Sequence changes in a minibinder against a bacterial nucleotidyltransferase

A phenylalanine exposed on a helix is the most distinctive feature of this target site: a large, greasy, aromatic side chain among mostly small or polar neighbors. The target is a bacterial nucleotidyltransferase, and the sequence shown may be one domain of it.

Target sequence: MAQNPDVRWRQRFENFQQALAQLLGAAELARTRPLSKLEQQGLIQAFEFTHELAWNTLKDFLARRGNTARIYGARDATREAFAADLIEDGQIWMKMLESRNATTHTYDEATADRMTQDILTRYVTEFEKLRDTLNKIGAEEGE

The binder is a minibinder of 74 residues built from helices.

Starting binder sequence: SLKEIIKLMRKILKIAIKSKDQIPAIYFFLKVAKLGDEEEAIKKLKRQLEVFKKYYKNGIKITKETVDKVLKEN

The predicted pose of the binder on its target:
Amino acid sequence: MAQNPDVRWRQRFENFQQALAQLLGAAELARTRPLSKLEQQGLIQAFEFTHELAWNTLKDFLARRGNTARIYGARDATREAFAADLIEDGQIWMKMLESRNATTHTYDEATADRMTQDILTRYVTEFEKLRDTLNKIGAEEGE
Amino acid sequence: SLKEIIKLMRKILKIAIKSKDQIPAIYFFLKVAKLGDEEEAIKKLKRQLEVFKKYYKNGIKITKETVDKVLKEN
């Protein structure tokens, strides 16, 4: 069922939007008060999952356009999406990858604080832009 | 500790990826985080991990309602 390229990217995109909604809810809480250390870990996990869905959505969308042979991971997906004007700030998207690679930082207070700040001030905006871009494209292509 | 919490979250997420139940898993993590008590968070995560294992073994989907039951336990 999800083997059709057009259906596959749209299904992945729906899951991305659901994950983003949860991440935005946590981000809104952070605007009303500082997050606890536990809440930071929840935010970080929500970010990592949302990012996983984002780059796989981009991969599936690019596969629909016949560009699948060169995307072996999130870094490839980021480069191809930037070249295709699907994302605007390639530098911030590459920084997301660096943030995810620092797996031990999630129990280091200073690292968790920095990642929390980056999520709230830089990363959620990029996800919202991607959501808007893909919603526009999906609406224009009719389905 | 936060280290133990992270390990438990990762164990649940590993199962959730296989069962395609990541949405309720992340919902659960965010709710557990709001409890504000590390010992209670560990207790809830351990219980939820067992539920995820049991449901996966039996081919039963995890829903928001499923994870809410563990959240409401005392």

The phenylalanine is target Phe49. In the starting model, binder helix 2 covers it with Gln22, Ile23 and Ile26, while helix 1 runs past target Leu38, Gln41 and Tyr107. All structures and binding outcomes described here are computed; none has been measured. Each design is compared with the parent sequence, the best design so far.

1. The first design carries I23P. Ile23, in binder helix 2, touches target Gln18, Ala19 and Phe49. If I23P were made, binding would probably be untouched, and the parent sequence stays. Pro23 rests on target Asn15 and Gln18, losing Ala19 and Phe49. New contacts from binder Met9, Arg10 and Leu13, the last with Phe49, may offset that loss.

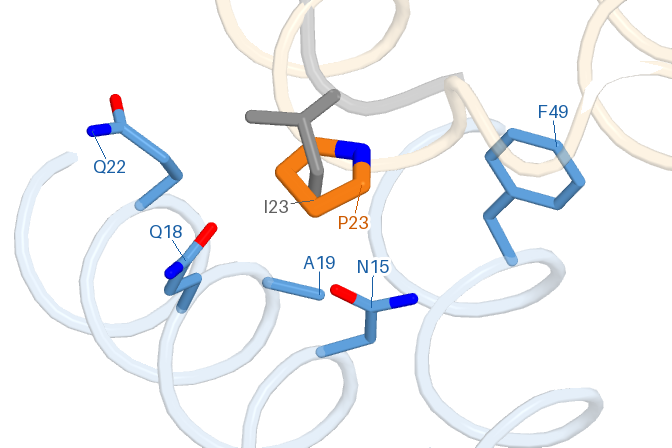
Close-up of I23P, with the old side chain in gray, the new one in orange and target residues, including Asn15, Gln18 and Phe49, in blue. Each close-up shows one of several predicted models, with close polar atoms joined by dashes; only those that persist from model to model count as bonds in the text.

2. This design carries I6L. Ile6, in binder helix 1, sits against target Gln41 and Tyr107. The I6L variant's predicted affinity for the target decreases by a large margin, so Ile6 is kept. The model gives no reliable placement for the variant. Leucine is as greasy as isoleucine and the same size, so the difference in branching may be what matters here.

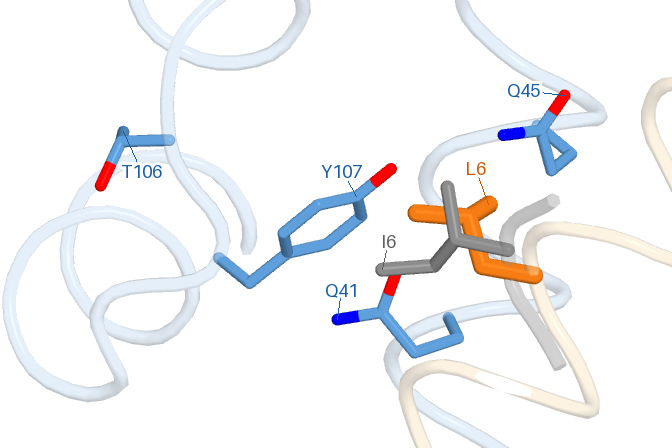
Close-up of I6L near target Gln41, Gln45 and Tyr107.

3. This design combines I6L + E38I. Ile6 touches target Gln41 and Tyr107; Glu38, in binder helix 3, touches target Leu38. Against the parent sequence, the pair is predicted to lower affinity greatly, and it is not carried forward. No dependable pose emerges. I6L alone already has a large predicted cost, so the effect of E38I remains unknown.

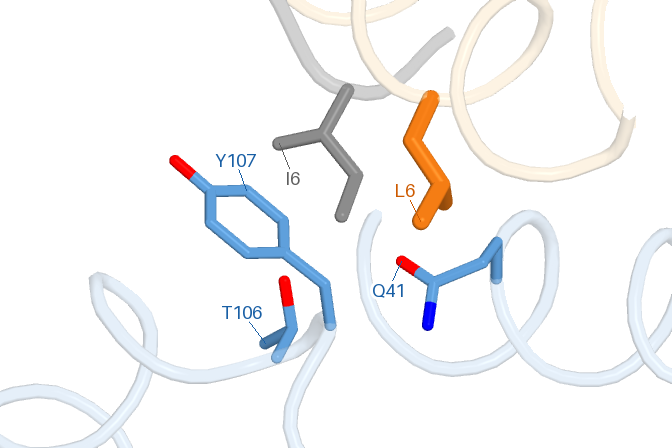
Close-up of I6L, from the design I6L + E38I, near target Gln41 and Tyr107.

4. This design combines M9H + R10Y in binder helix 1. Met9 only grazes target Gln45, while the Arg10 side chain hydrogen-bonds to the backbone of target Thr103. Relative to the parent sequence, the pair seems to disfavor complex formation in the model, and the parent stays. His9 gains contact with Gln41 and Gln45, but Tyr10 makes only slight contact with Gln45, Glu48 and Thr104. The lost Arg10 hydrogen bond may contribute, though the two mutations are not separated.

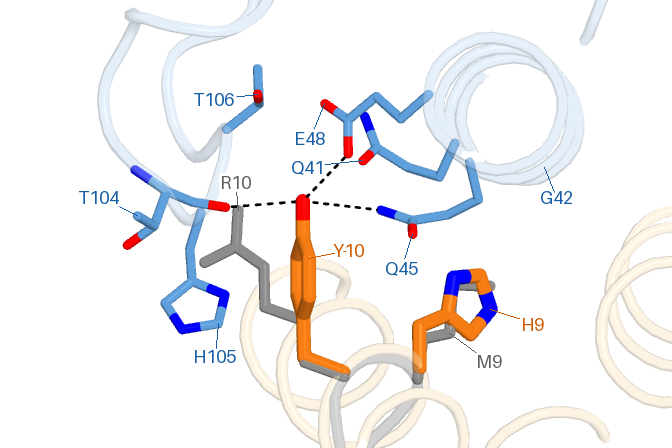
Close-up of M9H and R10Y near target Gln41, Gln45, Glu48 and Thr104.

5. This design combines R10K + A33Y. Arg10 bonds to the Thr103 backbone; Ala33, in binder helix 2, lies against target Leu38 and Glu39. For binding to the target, the pair is predicted to be strongly detrimental, and it is dropped. The complex is not modelled with confidence. Tyrosine is far bulkier than alanine and may not fit, but the share owed to R10K is unresolved.

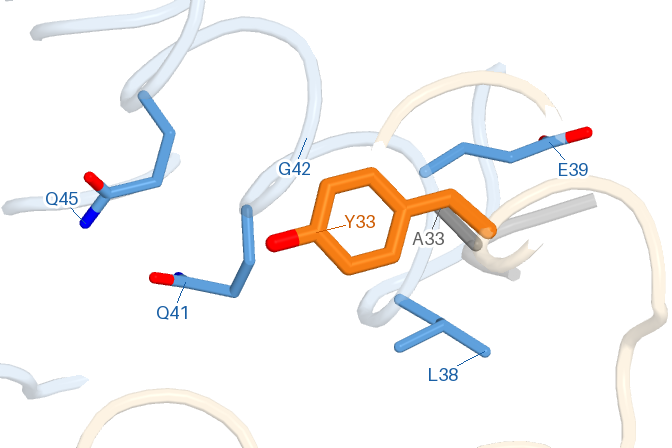
Close-up of A33Y, from the design R10K + A33Y, near target Leu38, Glu39 and Gly42.

6. This design carries Q22M. Gln22, in binder helix 2, touches target Phe49. If Q22M were made, binding would probably be compromised, and Gln22 is retained. Met22 keeps Phe49 and adds target Leu53; binder Leu13 and Ile26 also gain contacts, while Ile23 loses Phe49. The contacts do not explain the result, since more greasy surface is covered than before.

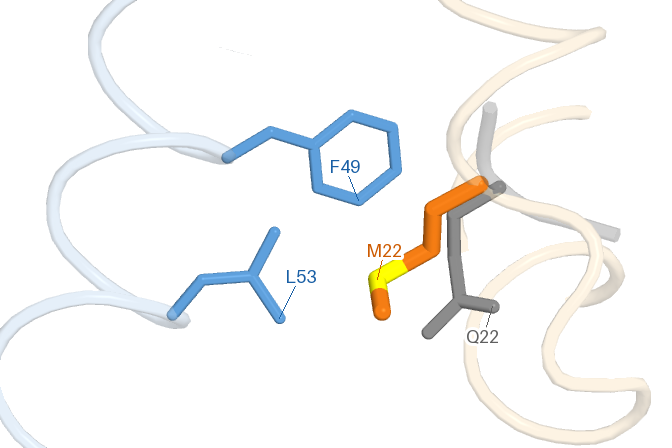
Close-up of Q22M near target Phe49 and Leu53.

7. This design carries K34L. Lys34, in binder helix 2, lies along target Leu29. The K34L variant's affinity for the target is predicted to decrease, and the parent sequence stands. Leu34 makes only light contact with target Leu29 and Glu39. Losing a positive charge close to the acidic Glu39 may be part of the cost.

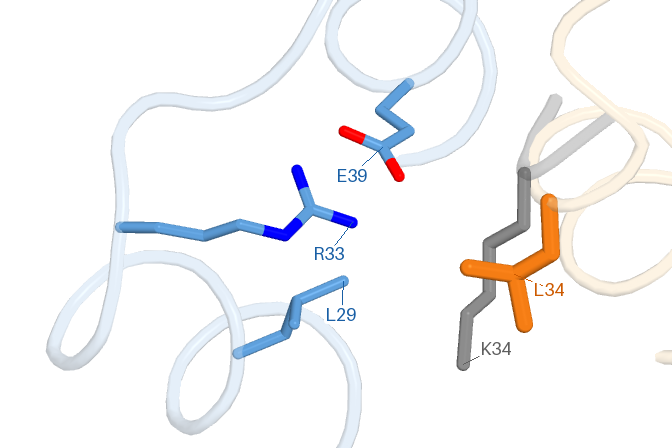
Close-up of K34L near target Leu29, Arg33 and Glu39.

8. This design carries G36L. Gly36, in a binder loop, comes just within reach of target Leu38. Against the parent sequence, G36L is predicted to lower affinity greatly, and the glycine remains. The variant has no trustworthy pose. Glycine has no side chain and allows unusual backbone shapes, so leucine may disturb the loop or crowd the target.

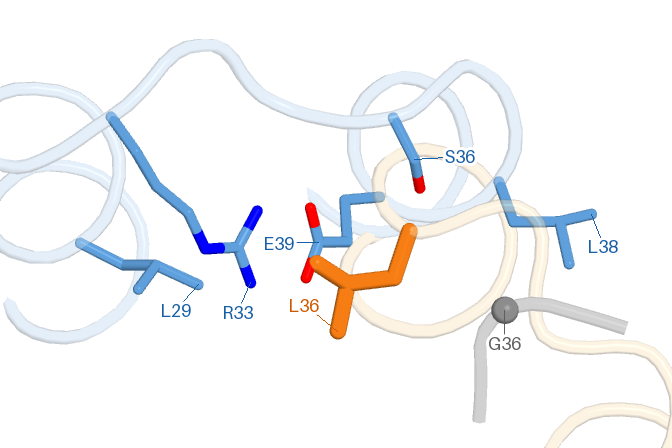
Close-up of G36L, the variant laid onto the parent's pose, near target Leu29, Ser36, Leu38 and Glu39.

9. This design carries I5L. Ile5, in binder helix 1, touches target Leu38. Relative to the parent sequence, I5L seems to disfavor complex formation in the model, and Ile5 stays. Leu5 still meets Leu38, and Arg10 gains a salt bridge with target Glu48. However, binder Leu2 loses Lys37 and Ile23 loses Phe49. The mixed contacts do not settle the cause; a change in side-chain shape is one possibility.

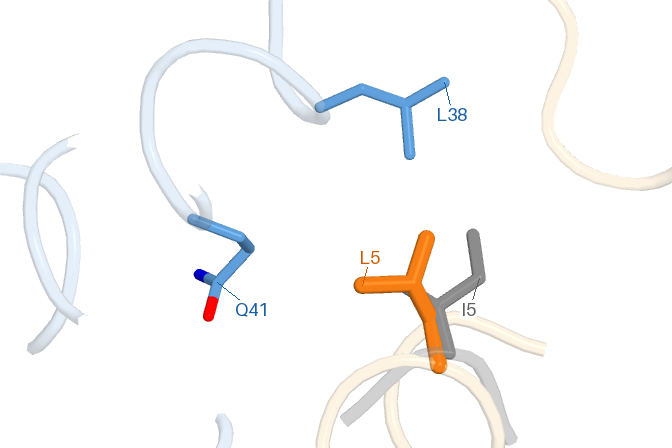
Close-up of I5L near target Leu38 and Gln41.

10. This design combines I6K + Q22I. Ile6 touches target Gln41 and Tyr107, and Gln22 touches Phe49. For binding to the target, the pair is predicted to be strongly detrimental, and neither mutation is kept. No pose can be relied on. Lysine puts a charge where a greasy side chain sat, a plausible cause, but Q22I was not tested separately.

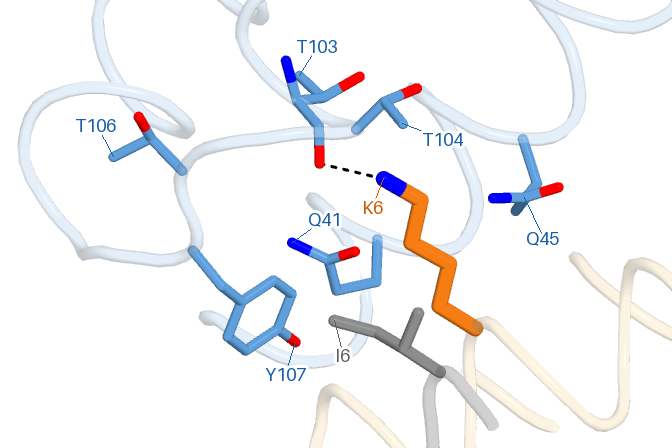
Close-up of I6K, from the design I6K + Q22I, near target Gln41, Gln45, Thr103 and Tyr107.

11. This design combines L30N + K34G in binder helix 2. Leu30 touches target Gln22, Gly42 and Ala46; Lys34 touches Leu29. If both were made, binding would probably be severely compromised, so the parent sequence stays. The binder's placement becomes uncertain. Asparagine gives up leucine's greasy surface, which may hurt, though the glycine could also contribute.

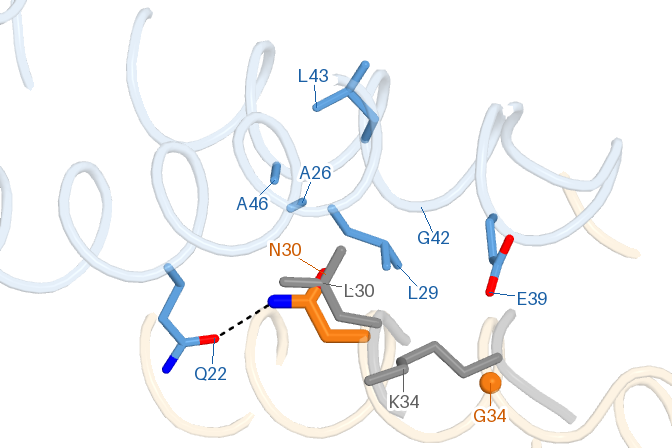
Close-up of L30N and K34G near target Gln22, Leu29, Gly42 and Ala46.

12. This design combines Q22T + A33Y. Gln22 touches target Phe49, and Ala33 touches Leu38 and Glu39. The variant's affinity for the target is predicted to decrease sharply, and it is set aside. Again the model finds no firm pose. The bulk of Tyr33 is a possible cause, but the design does not isolate it from Q22T.

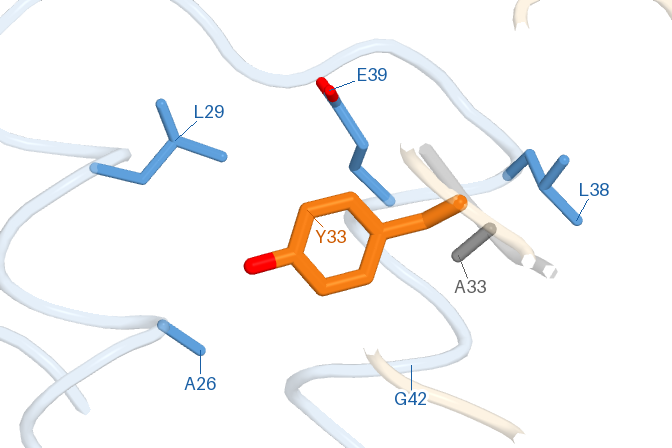
Close-up of A33Y, from the design Q22T + A33Y, near target Leu29, Leu38, Glu39 and Gly42.

13. This design carries L30W. Leu30 touches target Gln22, Gly42 and Ala46. Against the parent sequence, L30W is predicted to lower affinity, and leucine is retained. Trp30 reaches target Ala26, Leu29 and Glu39 and keeps Gly42, but gives up Gln22 and Ala46. The larger aromatic ring may be too big for the space leucine fills.

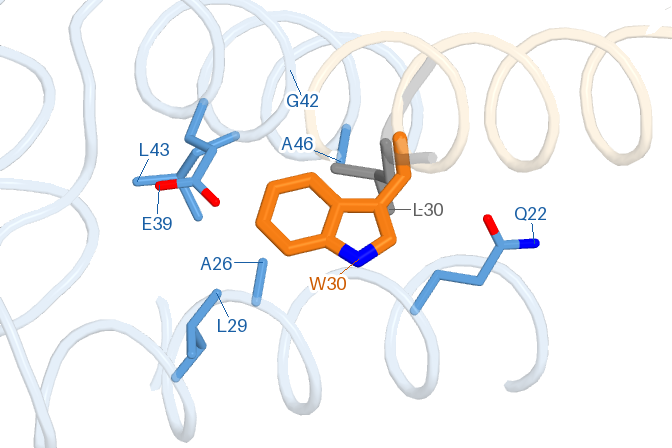
Close-up of L30W near target Gln22, Ala26, Leu29, Gly42 and Ala46.

14. This design combines Q22E + I26S in binder helix 2. Gln22 touches target Phe49; Ile26 touches Gln45, Ala46 and Phe49. Relative to the parent sequence, the pair seems to favor complex formation strongly in the model, and it becomes the new parent. Glu22 only brushes target Asn15. Ser26 contacts Ala19, Gln22 and Ala46, and its side chain hydrogen-bonds to the Ala46 backbone. Met9 gains Gln41, Gly42 and Gln45. A small polar residue at 26 may suit this surface, but the gain belongs to the pair.

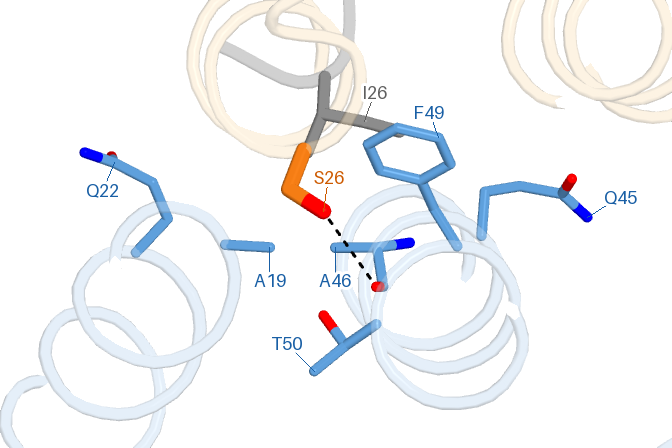
Close-up of I26S, from the design Q22E + I26S, near target Ala19, Gln22, Gln45, Ala46 and Phe49.

15. This design adds I23E to the new parent, where Ile23 only skims target Phe49. For binding to the target, I23E is predicted to be strongly detrimental, and Ile23 stays. Glu23 touches target Gln18, but Met9 loses Gln41, Leu13 loses Glu48, and Ser26 loses its hydrogen bond to the Ala46 backbone. A negative charge may fit poorly where a greasy side chain sat.

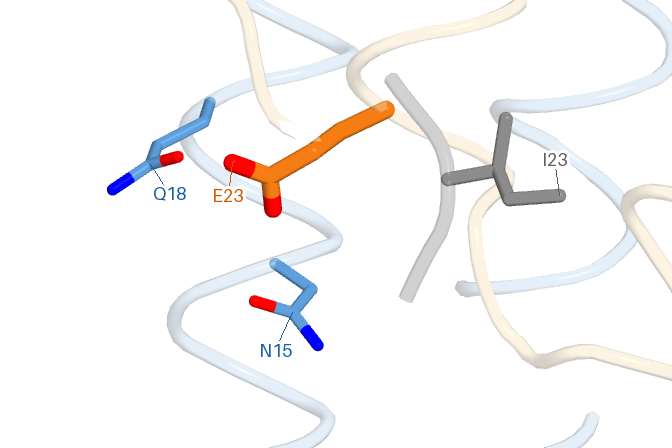
Close-up of I23E, with the old binder laid onto the new pose, near target Asn15 and Gln18.

16. This design carries A41K. Ala41, in binder helix 3, rests on target Leu38. If A41K were made, binding would probably be severely compromised, and alanine is kept. The model cannot place the variant securely. A long, charged side chain is likely a poor replacement for a small one beside greasy Leu38.

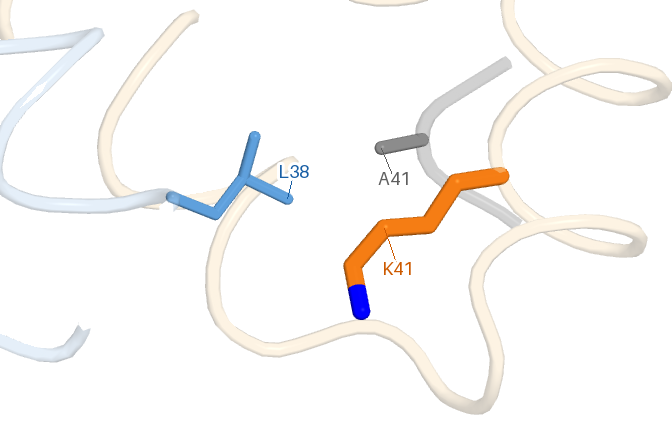
Close-up of A41K near target Leu38.

17. This design carries F29T. Phe29, in binder helix 2, touches target Gly42 and Gln45. The F29T variant's affinity for the target is predicted to increase, and it becomes the parent sequence. Thr29 keeps Gln45 but not Gly42. The Met9 backbone now hydrogen-bonds to Gln45, Ser26 hydrogen-bonds to Gln22, and Ile23 regains Ala19, while some packing by Met9 and Ser26 is lost. A smaller, more polar side chain may suit polar Gln45 better.

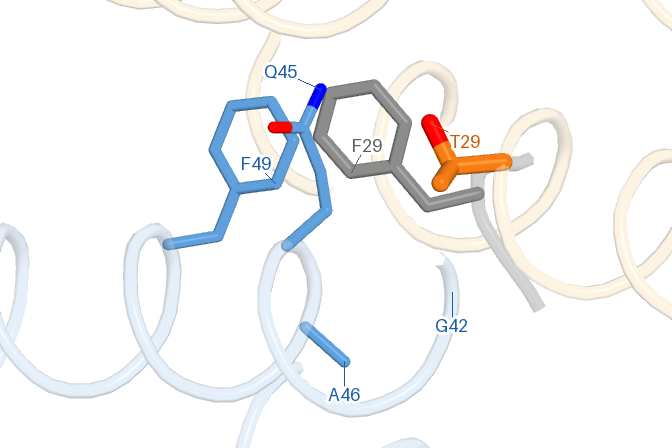
Close-up of F29T near target Gly42, Gln45, Ala46 and Phe49.

18. This design carries K20I. Lys20, in a binder loop, lies close to target Arg12, which has the same charge. Against the parent sequence, K20I is predicted to lower affinity greatly, and Lys20 stays. The pose shifts: the Ile20 backbone hydrogen-bonds to target Asn15, its side chain meets Glu52 and Leu53, and binder Asp21 forms a salt bridge with Arg12. Glu22 loses Phe49 and Leu53. Removing like charges would be expected to help, so the contacts leave this result unexplained.

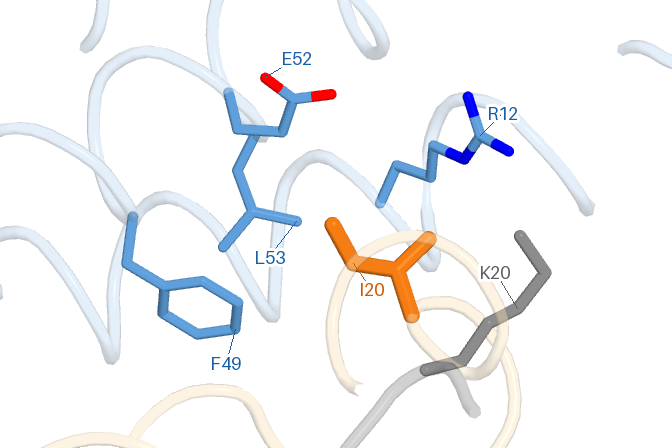
Close-up of K20I near target Arg12, Phe49, Glu52 and Leu53.

The best design is therefore the start plus Q22E + I26S + F29T, with a predicted affinity far above that of the starting binder.

Final binder sequence: SLKEIIKLMRKILKIAIKSKDEIPASYFTLKVAKLGDEEEAIKKLKRQLEVFKKYYKNGIKITKETVDKVLKEN

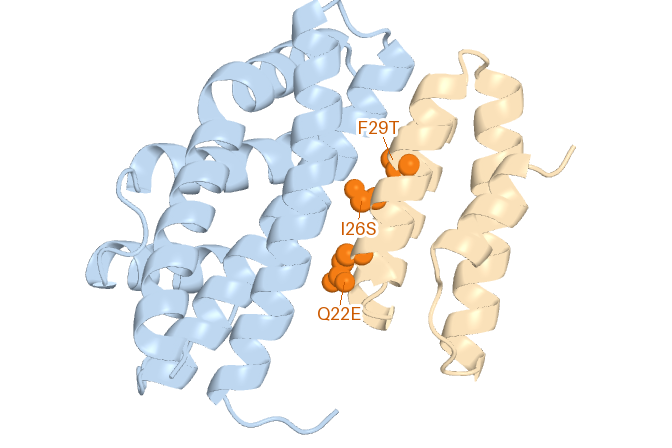
The whole final complex, with the target in pale blue, the binder in pale orange and the side chains that differ from the start as orange spheres.

What this target wants, as far as the predictions show, is a close-fitting greasy edge with small or polar residues beside it. In binder helix 1, isoleucine is favored at 5 and 6, against target Leu38 and Gln41; even leucine is predicted to cost affinity at either position. Arg10 is worth keeping for its contacts with Glu48 and the Thr103 backbone, although it was changed only alongside other residues.

In helix 2, leucine is favored at 30, where tryptophan alone is predicted to be worse. Serine at 26 and threonine at 29 suit the surface around Gln22, Gln45 and Phe49, with the credit for serine shared with glutamate at 22. Methionine at 22 is disfavored in the starting binder. Position 23 tolerates proline in the starting binder, but glutamate is strongly disfavored in the later parent.

Around Leu38, the predictions favor keeping Gly36 and Ala41 small. Tyrosine at 33 is best avoided, with some doubt, because it appeared only in pairs. Lysine is favored over leucine at 34 and over isoleucine at 20, the latter for reasons the contacts do not reveal. Overall, the predictions favor matching size and polarity locally over simply adding greasy bulk.